Fitting an antibody to a charged helical face of an ankyrin

A surface crowded with charged and polar side chains poses a chemical problem for any binder. These groups are comfortable in water, so burying them is costly unless they find new partners, and the few hydrophobic groups among them must be reached without stranding their neighbours. The largely helical site considered here, on an ankyrin protein from Alteromonadaceae, is such a surface.

The target sequence is: MTDYNDQSNLQQRPALATQAIKTAIYNGDEVRLKALLTNEVFDELEKNHFVELAKESGNTNIVKLLEDTPATP

The starting antibody Fv is: VH: QVQLVQSGAEVRKPGASTKVSCKASGYTFTDSATHWVRQAPGQGLEWMGIIFPLTGITTYAQKLQGRVTMTRDTSTSTVYMELSSLRSEDTAVYYCARLLLRSSPSGDNDDYWGQGTLVTVSS VL: QSVLTQPSSVSGTPGQRVTISCSGSSSNFEGSIVNWYQQLPGTAPKLLIYGNSNRPSGVPDRFSGSKSGTSASLAISGLQSEDEADYYCAAFDFLNFTVVFGGGTKLTVL

Predicted starting complex, target first:
Amino acid sequence: MTDYNDQSNLQQRPALATQAIKTAIYNGDEVRLKALLTNEVFDELEKNHFVELAKESGNTNIVKLLEDTPATP
Amino acid sequence: QVQLVQSGAEVRKPGASTKVSCKASGYTFTDSATHWVRQAPGQGLEWMGIIFPLTGITTYAQKLQGRVTMTRDTSTSTVYMELSSLRSEDTAVYYCARLLLRSSPSGDNDDYWGQGTLVTVSS
Amino acid sequence: QSVLTQPSSVSGTPGQRVTISCSGSSSNFEGSIVNWYQQLPGTAPKLLIYGNSNRPSGVPDRFSGSKSGTSASLAISGLQSEDEADYYCAAFDFLNFTVVFGGGTKLTVL
């Protein structure tokens, strides 16, 4: 059934999980990033921002991996 | 070729606001973040913040938090920096820049800086 | 924000090697990427070193950068009179996308 609070879930996404994703992007760690992404559901804003971060890192494989990740509208 | 062209010099009184524009060309605007850096006369470089153009997400230097706002208009490939509650110590040249963090896959491994905008705050 | 410390000035004679230090006071410095910039009077800064030790195309190999622990260093070998400028290190915290510049070093060529 629908979760009780999508905004609460976004606010409750652990900072460690977000930091782990950013670290994998920064380090170009595709294997780690794939593992981290498997358990996450993103809205378009979050996905687009991770893509922007990946573009700043200069790793085209990471950019493509994030661009191919599904996101909710 | 990559260019960042800034709006012209301004004179403001203390307590007012200033808004500097930075028009980008020669690259896909949404592919790179834009930084703002200022330099007071005779002083060093001071980072002010970054804006990511696709999402509009920003991060500001802690000491400027609450006084600085960065926005963008993707239809004109333009970034804006607004600084409010101006003081005499805000007198500076304000630069927009595309700063290189890591190697670019395109092989274009360099920074691009605007020409700078002098904002003078005087009574 | 963290602080990056540079000497206020350094000097050398043509042909010599000089180094400019950049030290951070926080653990964030070890995880940061350090860039180096040259600034001539009245101009925007020019990138000399990115990603701790890489040179952009067009920067001579007599400029080199290194980073270890809580410090970074810019070395200029074969010093030339046109190297007289201000030099800044910058530390990029990629996780938070924040940047800190060092206070700058004026290089005088004697």

All structures and binding outcomes described here come from computation rather than measurement. Residues are numbered sequentially along each chain, not by an antibody numbering scheme. Antibody residues are labelled heavy-chain or light-chain, and each mutant is built on and compared with the running best.

In the starting model, heavy-chain CDR-H2 lies against the target helix bearing L45, N48, H49, E52 and L53. CDR-H1 meets target K55 and E56, CDR-H3 reaches from target Y26 to the loop around G58, and the light chain covers target K22, T23 and Y26 while also touching L53 and E56.

The first mutant is heavy-chain L54A in CDR-H2, where the leucine rests against target N48 and E52 and makes a backbone hydrogen bond to E52. The mutation is expected to reduce affinity. Alanine keeps the hydrogen bond and still touches E52 but no longer reaches N48, which suggests that the larger side chain supplies useful packing.

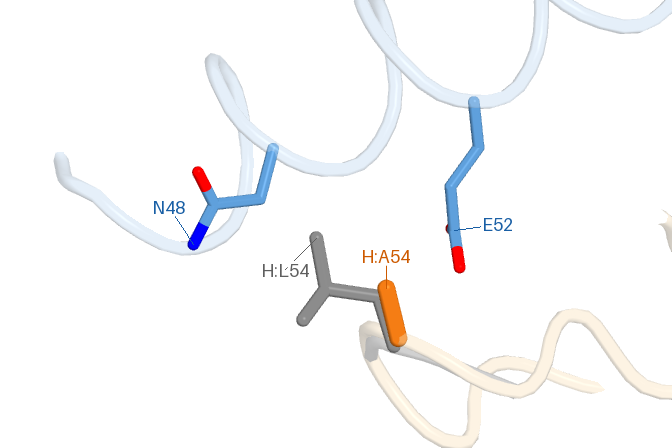
Heavy-chain L54A beside target N48 and E52, with the old side chain gray, the new one orange and target residues blue. In every panel, a dashed line is a polar contact in that particular model; the text goes by what most predictions agree on, which may be fewer bonds.

The neighbouring mutation, heavy-chain T55E, replaces a threonine that nestles among target L45, N48, H49 and E52, hydrogen bonding to E52 through both backbone and side chain. It is predicted to be severely damaging. The mutant cannot be placed reliably on the target, so its contacts are unknown. Glutamate would probably crowd the site and set a negative charge against E52, where a hydroxyl had been a suitable partner.

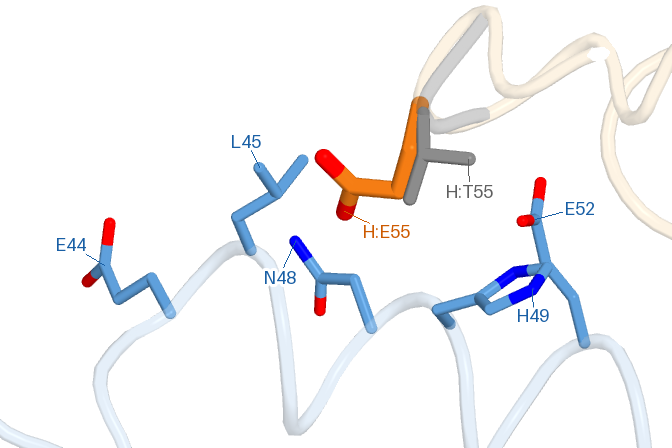
Heavy-chain T55E overlaid on the earlier pose, with target E44, L45, N48, H49 and E52.

In CDR-H1, heavy-chain S32R alters a serine that only grazes target E56. This mutation is predicted to be advantageous and becomes the running best. The arginine lies against E56 and forms a salt bridge with it, while heavy-chain A33 also packs against that glutamate. Length and positive charge plausibly allow arginine to pair with a carboxylate that serine could hardly reach.

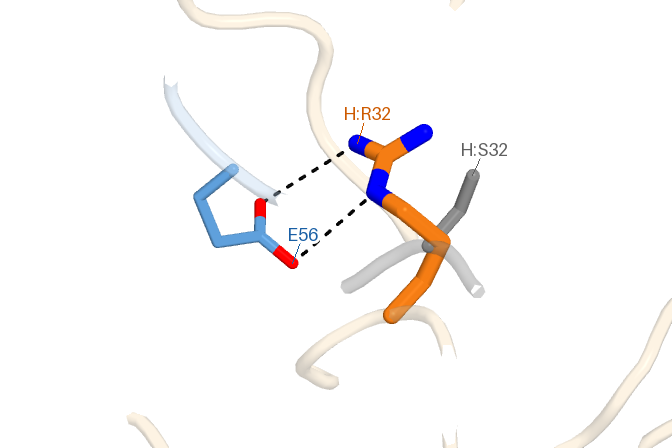
Heavy-chain S32R with target E56.

Heavy-chain S104N changes a CDR-H3 serine with no persistent target contact. It is expected to enhance affinity and is carried forward. The asparagine hydrogen bonds to target N59, heavy-chain S106 bonds to the backbone of target G58, and the light-chain L95 backbone bonds to target K22. Heavy-chain R102 trades contact with target Y26 for G58, while heavy-chain A33 and P105 lose their packing on target E56 and G58, respectively. The benefit may lie in this wider resettling as much as in the new amide.

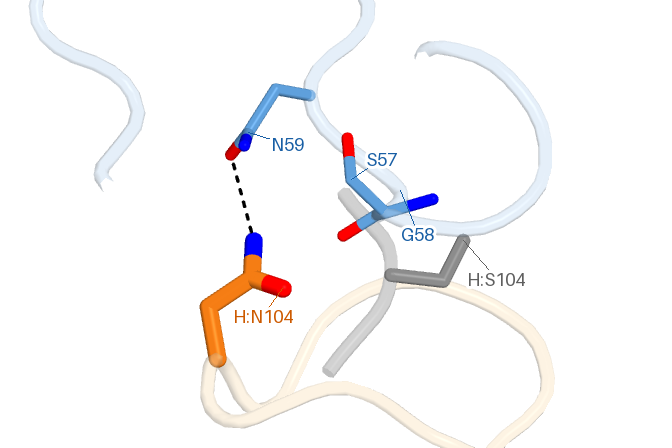
Heavy-chain S104N with target S57, G58 and N59, the old binder overlaid on the new pose.

The next mutant combines heavy-chain F52L, L54I and L101R. The phenylalanine sits against target H49, E52 and L53, the first leucine against N48 and E52, and the second, in CDR-H3, only brushes Y26 and E56. Together the mutations are expected to reduce affinity sharply. The pose shifts: heavy-chain L52 retains only E52, I54 keeps the former contacts, and R101 meets E56. Heavy-chain D31, R32 and R102 lose packing on target K55, E56 and G58, respectively, although heavy-chain A33 and light-chain F97 gain contact with E56. Loss of the aromatic ring is a plausible cause, but this mutant cannot separate the three changes.

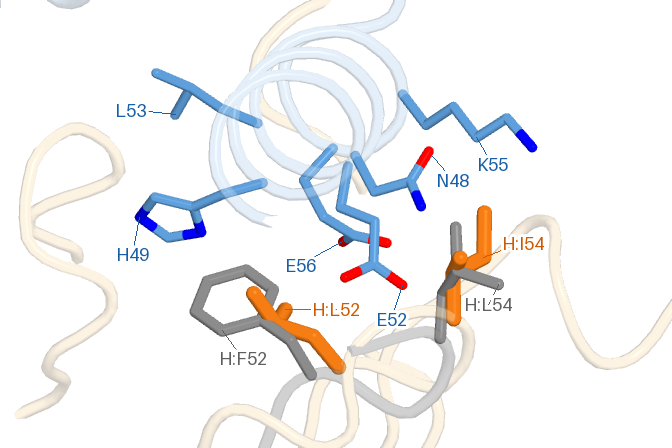
Heavy-chain L54I and F52L with target N48, H49, E52, L53, K55 and E56.

Heavy-chain L54I on its own again replaces the leucine that covers target N48 and E52. It is predicted to be tolerated, and the running best is unchanged. Isoleucine preserves both contacts and the backbone hydrogen bond, though heavy-chain S106 loses its bond to target G58. Taken with the alanine result, this suggests that bulk matters here more than branching, and it points to the other two mutations as the likelier source of the triple mutant's damage.

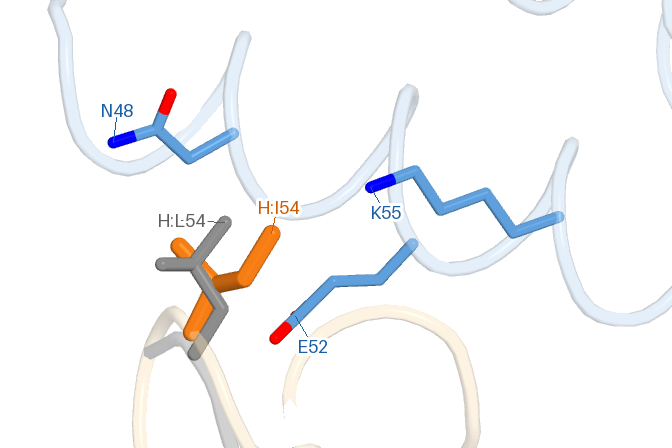
Heavy-chain L54I with target N48, E52 and K55.

Another mutant joins heavy-chain L100N and S103R in CDR-H3 with light-chain F92L in CDR-L3. Heavy-chain L100 has no stable target contact and S103 scarcely reaches target Y26, whereas light-chain F92 packs against that tyrosine. The combination is predicted to be advantageous, and all three mutations enter the running best. Heavy-chain R103 lies against Y26, makes a backbone hydrogen bond to it and also bonds to target N27. Light-chain L92 still touches Y26, and heavy-chain N100 remains out of contact. Heavy-chain R102 gains a bond to the target E56 backbone, while heavy-chain A33 and S106 pack against E56 and G58, respectively. Arginine suits an aromatic ring beside an amide, but no mutant isolates its contribution.

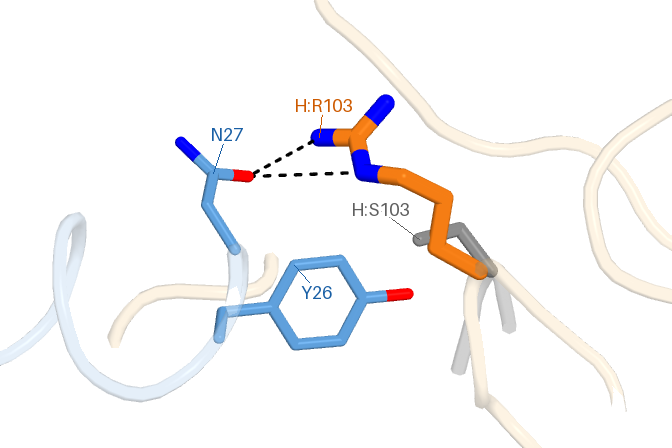
Heavy-chain S103R with target Y26 and N27.

Heavy-chain F52K replaces the CDR-H2 ring that now contacts target H49, E52, L53 and E56. The predicted effect is strongly damaging, and no trustworthy pose emerges. Although two glutamates lie close by, a flexible, charged lysine probably cannot replace a broad nonpolar face against H49 and L53.

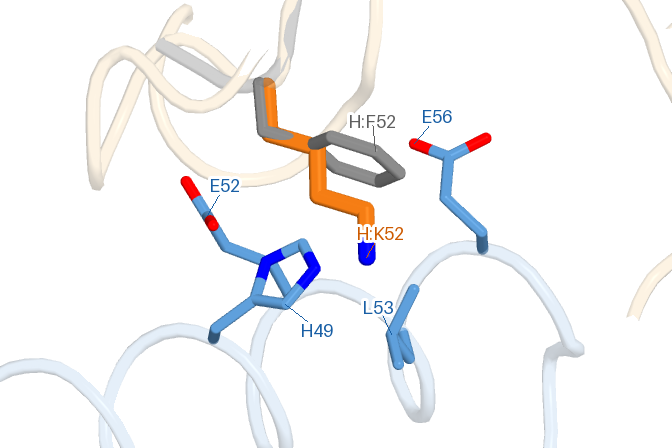
Heavy-chain F52K overlaid on the earlier pose, with target H49, E52, L53 and E56.

Heavy-chain R102P removes a CDR-H3 arginine that bonds to the backbone of target E56 and lies along S57 and G58. Affinity is expected to fall. Proline only skims these three residues. The hydrogen bonds from heavy-chain L101 to target Y26 and from heavy-chain S106 to target G58 disappear, as does light-chain L92 packing on Y26, while light-chain L95 gains contact with target T23. A short, rigid residue may both lack the reach and distort the loop.

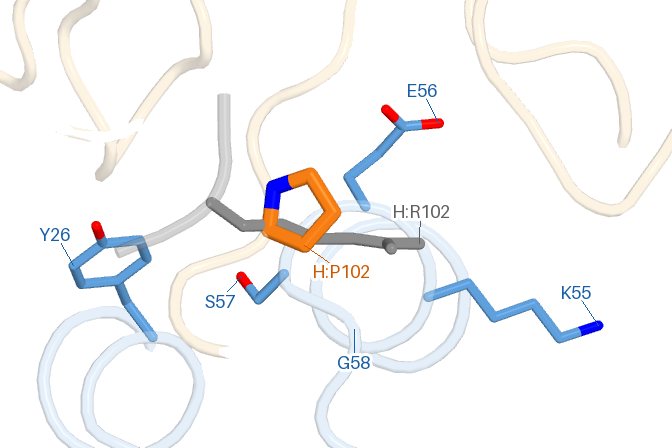
Heavy-chain R102P with target Y26, K55, E56, S57 and G58.

Heavy-chain F52R, R103F and S106Y are introduced together, replacing the ring over target H49, E52, L53 and E56, the arginine at Y26 and N27, and the serine bonded to G58. The set is predicted to be highly damaging. With no dependable pose, the cause cannot be assigned, although a basic residue at heavy-chain position 52 recalls the lysine mutant.

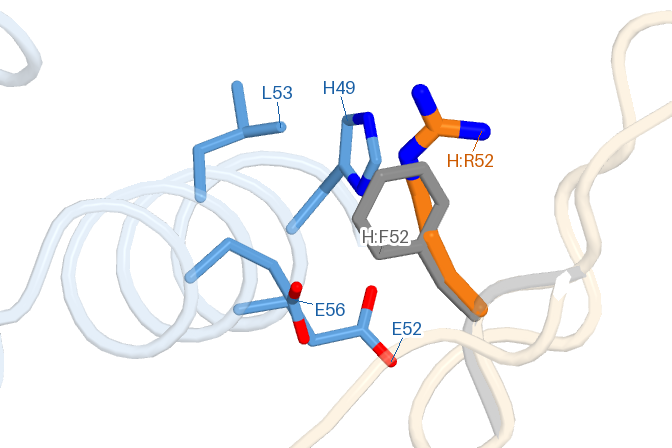
Heavy-chain F52R overlaid on the earlier pose, with target H49, E52, L53 and E56.

In CDR-L3, light-chain L95D changes a leucine that rests against target Q19 and K22 and makes a backbone hydrogen bond to K22. The mutation is expected to reduce affinity. Aspartate forms no salt bridge with the lysine and only grazes Q19 and T23. Light-chain N96 loses its bond to K22, and light-chain F94 and heavy-chain R103 lose packing on target T23 and Y26, respectively, although heavy-chain R102 gains a bond to the target K55 backbone. Nonpolar contact along the glutamine and lysine side chains seems more useful here than an opposing charge.

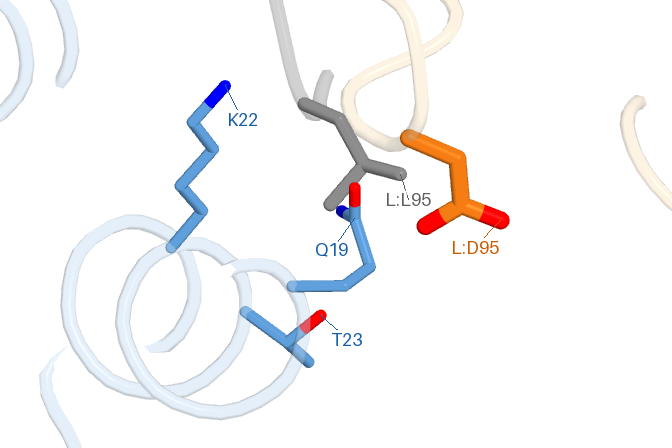
Light-chain L95D with target Q19, K22 and T23.

Heavy-chain D31N neutralises the CDR-H1 aspartate that packs against target K55 and forms a salt bridge with it. This is predicted to be tolerated, leaving the running best in place. Asparagine keeps the packing and hydrogen bonds to K55, so a neutral polar partner appears sufficient.

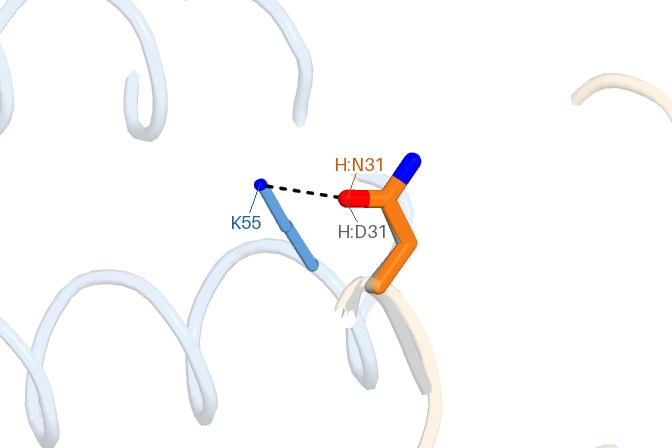
Heavy-chain D31N with target K55.

Heavy-chain P53G replaces a CDR-H2 proline in only glancing contact with target E52. Predicted affinity is essentially unchanged, and the mutation is not retained. Glycine is equally marginal to the interface, which probably explains the result, and heavy-chain R102 loses its bond to the target E56 backbone without evident cost.

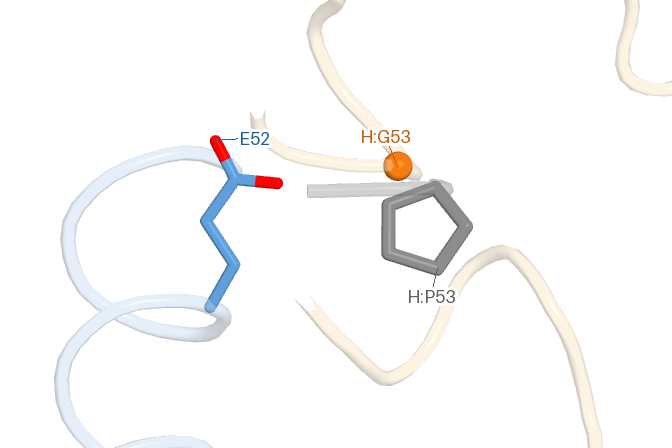
Heavy-chain P53G with target E52.

Heavy-chain R102K returns to the arginine that meets target E56, S57 and G58. The mutation is predicted to be tolerated but does not displace the running best. Lysine keeps only the S57 contact, and heavy-chain S106 no longer packs against G58. A long, basic side chain seems to suffice even without the hydrogen bond to E56.

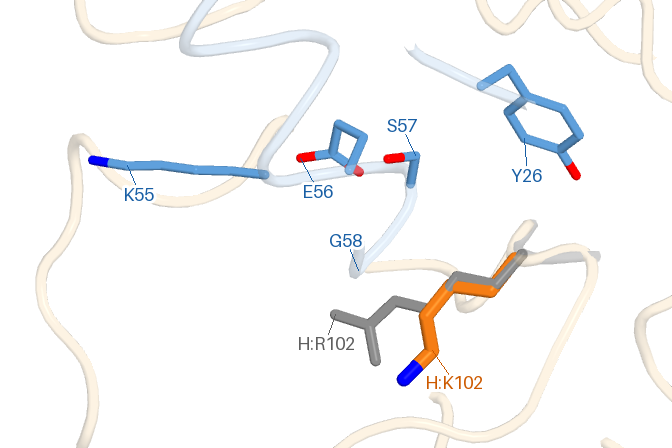
Heavy-chain R102K with target Y26, K55, E56, S57 and G58.

Heavy-chain R102G removes that same side chain from target E56, S57 and G58 altogether. It is predicted to be damaging. Glycine makes no lasting contact and the pose shifts, with heavy-chain L101 and R103 losing their backbone bonds to target Y26 and heavy-chain A33 its packing on E56. Across proline, lysine and glycine, the likely lesson is that a long side chain helps seat CDR-H3, though length and charge are not separated.

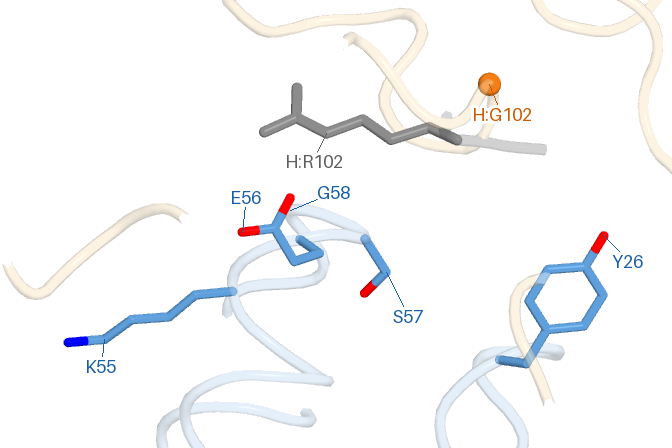
Heavy-chain R102G with target Y26, K55, E56, S57 and G58.

The overall best design carries heavy-chain S32R, L100N, S103R and S104N with light-chain F92L. Its interface is modelled with confidence, and its predicted binding is far better than that of the starting antibody.

Its sequence is: VH: QVQLVQSGAEVRKPGASTKVSCKASGYTFTDRATHWVRQAPGQGLEWMGIIFPLTGITTYAQKLQGRVTMTRDTSTSTVYMELSSLRSEDTAVYYCARLNLRRNPSGDNDDYWGQGTLVTVSS VL: QSVLTQPSSVSGTPGQRVTISCSGSSSNFEGSIVNWYQQLPGTAPKLLIYGNSNRPSGVPDRFSGSKSGTSASLAISGLQSEDEADYYCAALDFLNFTVVFGGGTKLTVL

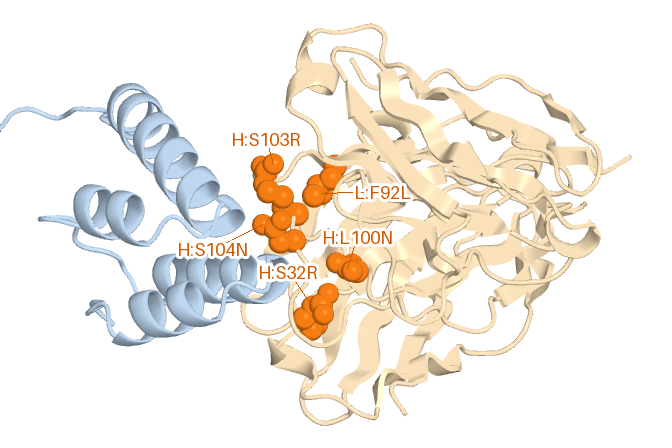
The whole final complex, with the target pale blue, the binder pale orange and side chains that differ from the start as orange spheres.

The predictions favor an interface anchored on the target helix around H49, E52 and L53, with an aromatic ring at heavy-chain position 52, a bulky aliphatic residue at 54 and the small, hydrogen-bonding threonine at 55. They favor arginine at heavy-chain 32 to pair with target E56, while target K55 accepts either aspartate or asparagine at heavy-chain 31. In CDR-H3 they favor a long, basic residue at 102 and asparagine at 104, although the latter's bond to target N59 is not evident in the final model. Arginine at heavy-chain 103 fits target Y26 and N27, but is supported only as part of a combination. Hydrophobic light-chain residues surround Y26, and leucine is preferred to aspartate at light-chain 95 against target Q19 and K22. The changes to avoid are shortening heavy-chain 54 or 102 and placing charge at heavy-chain 52 or 55 or light-chain 95, since a nearby opposite charge does not appear to repay lost packing.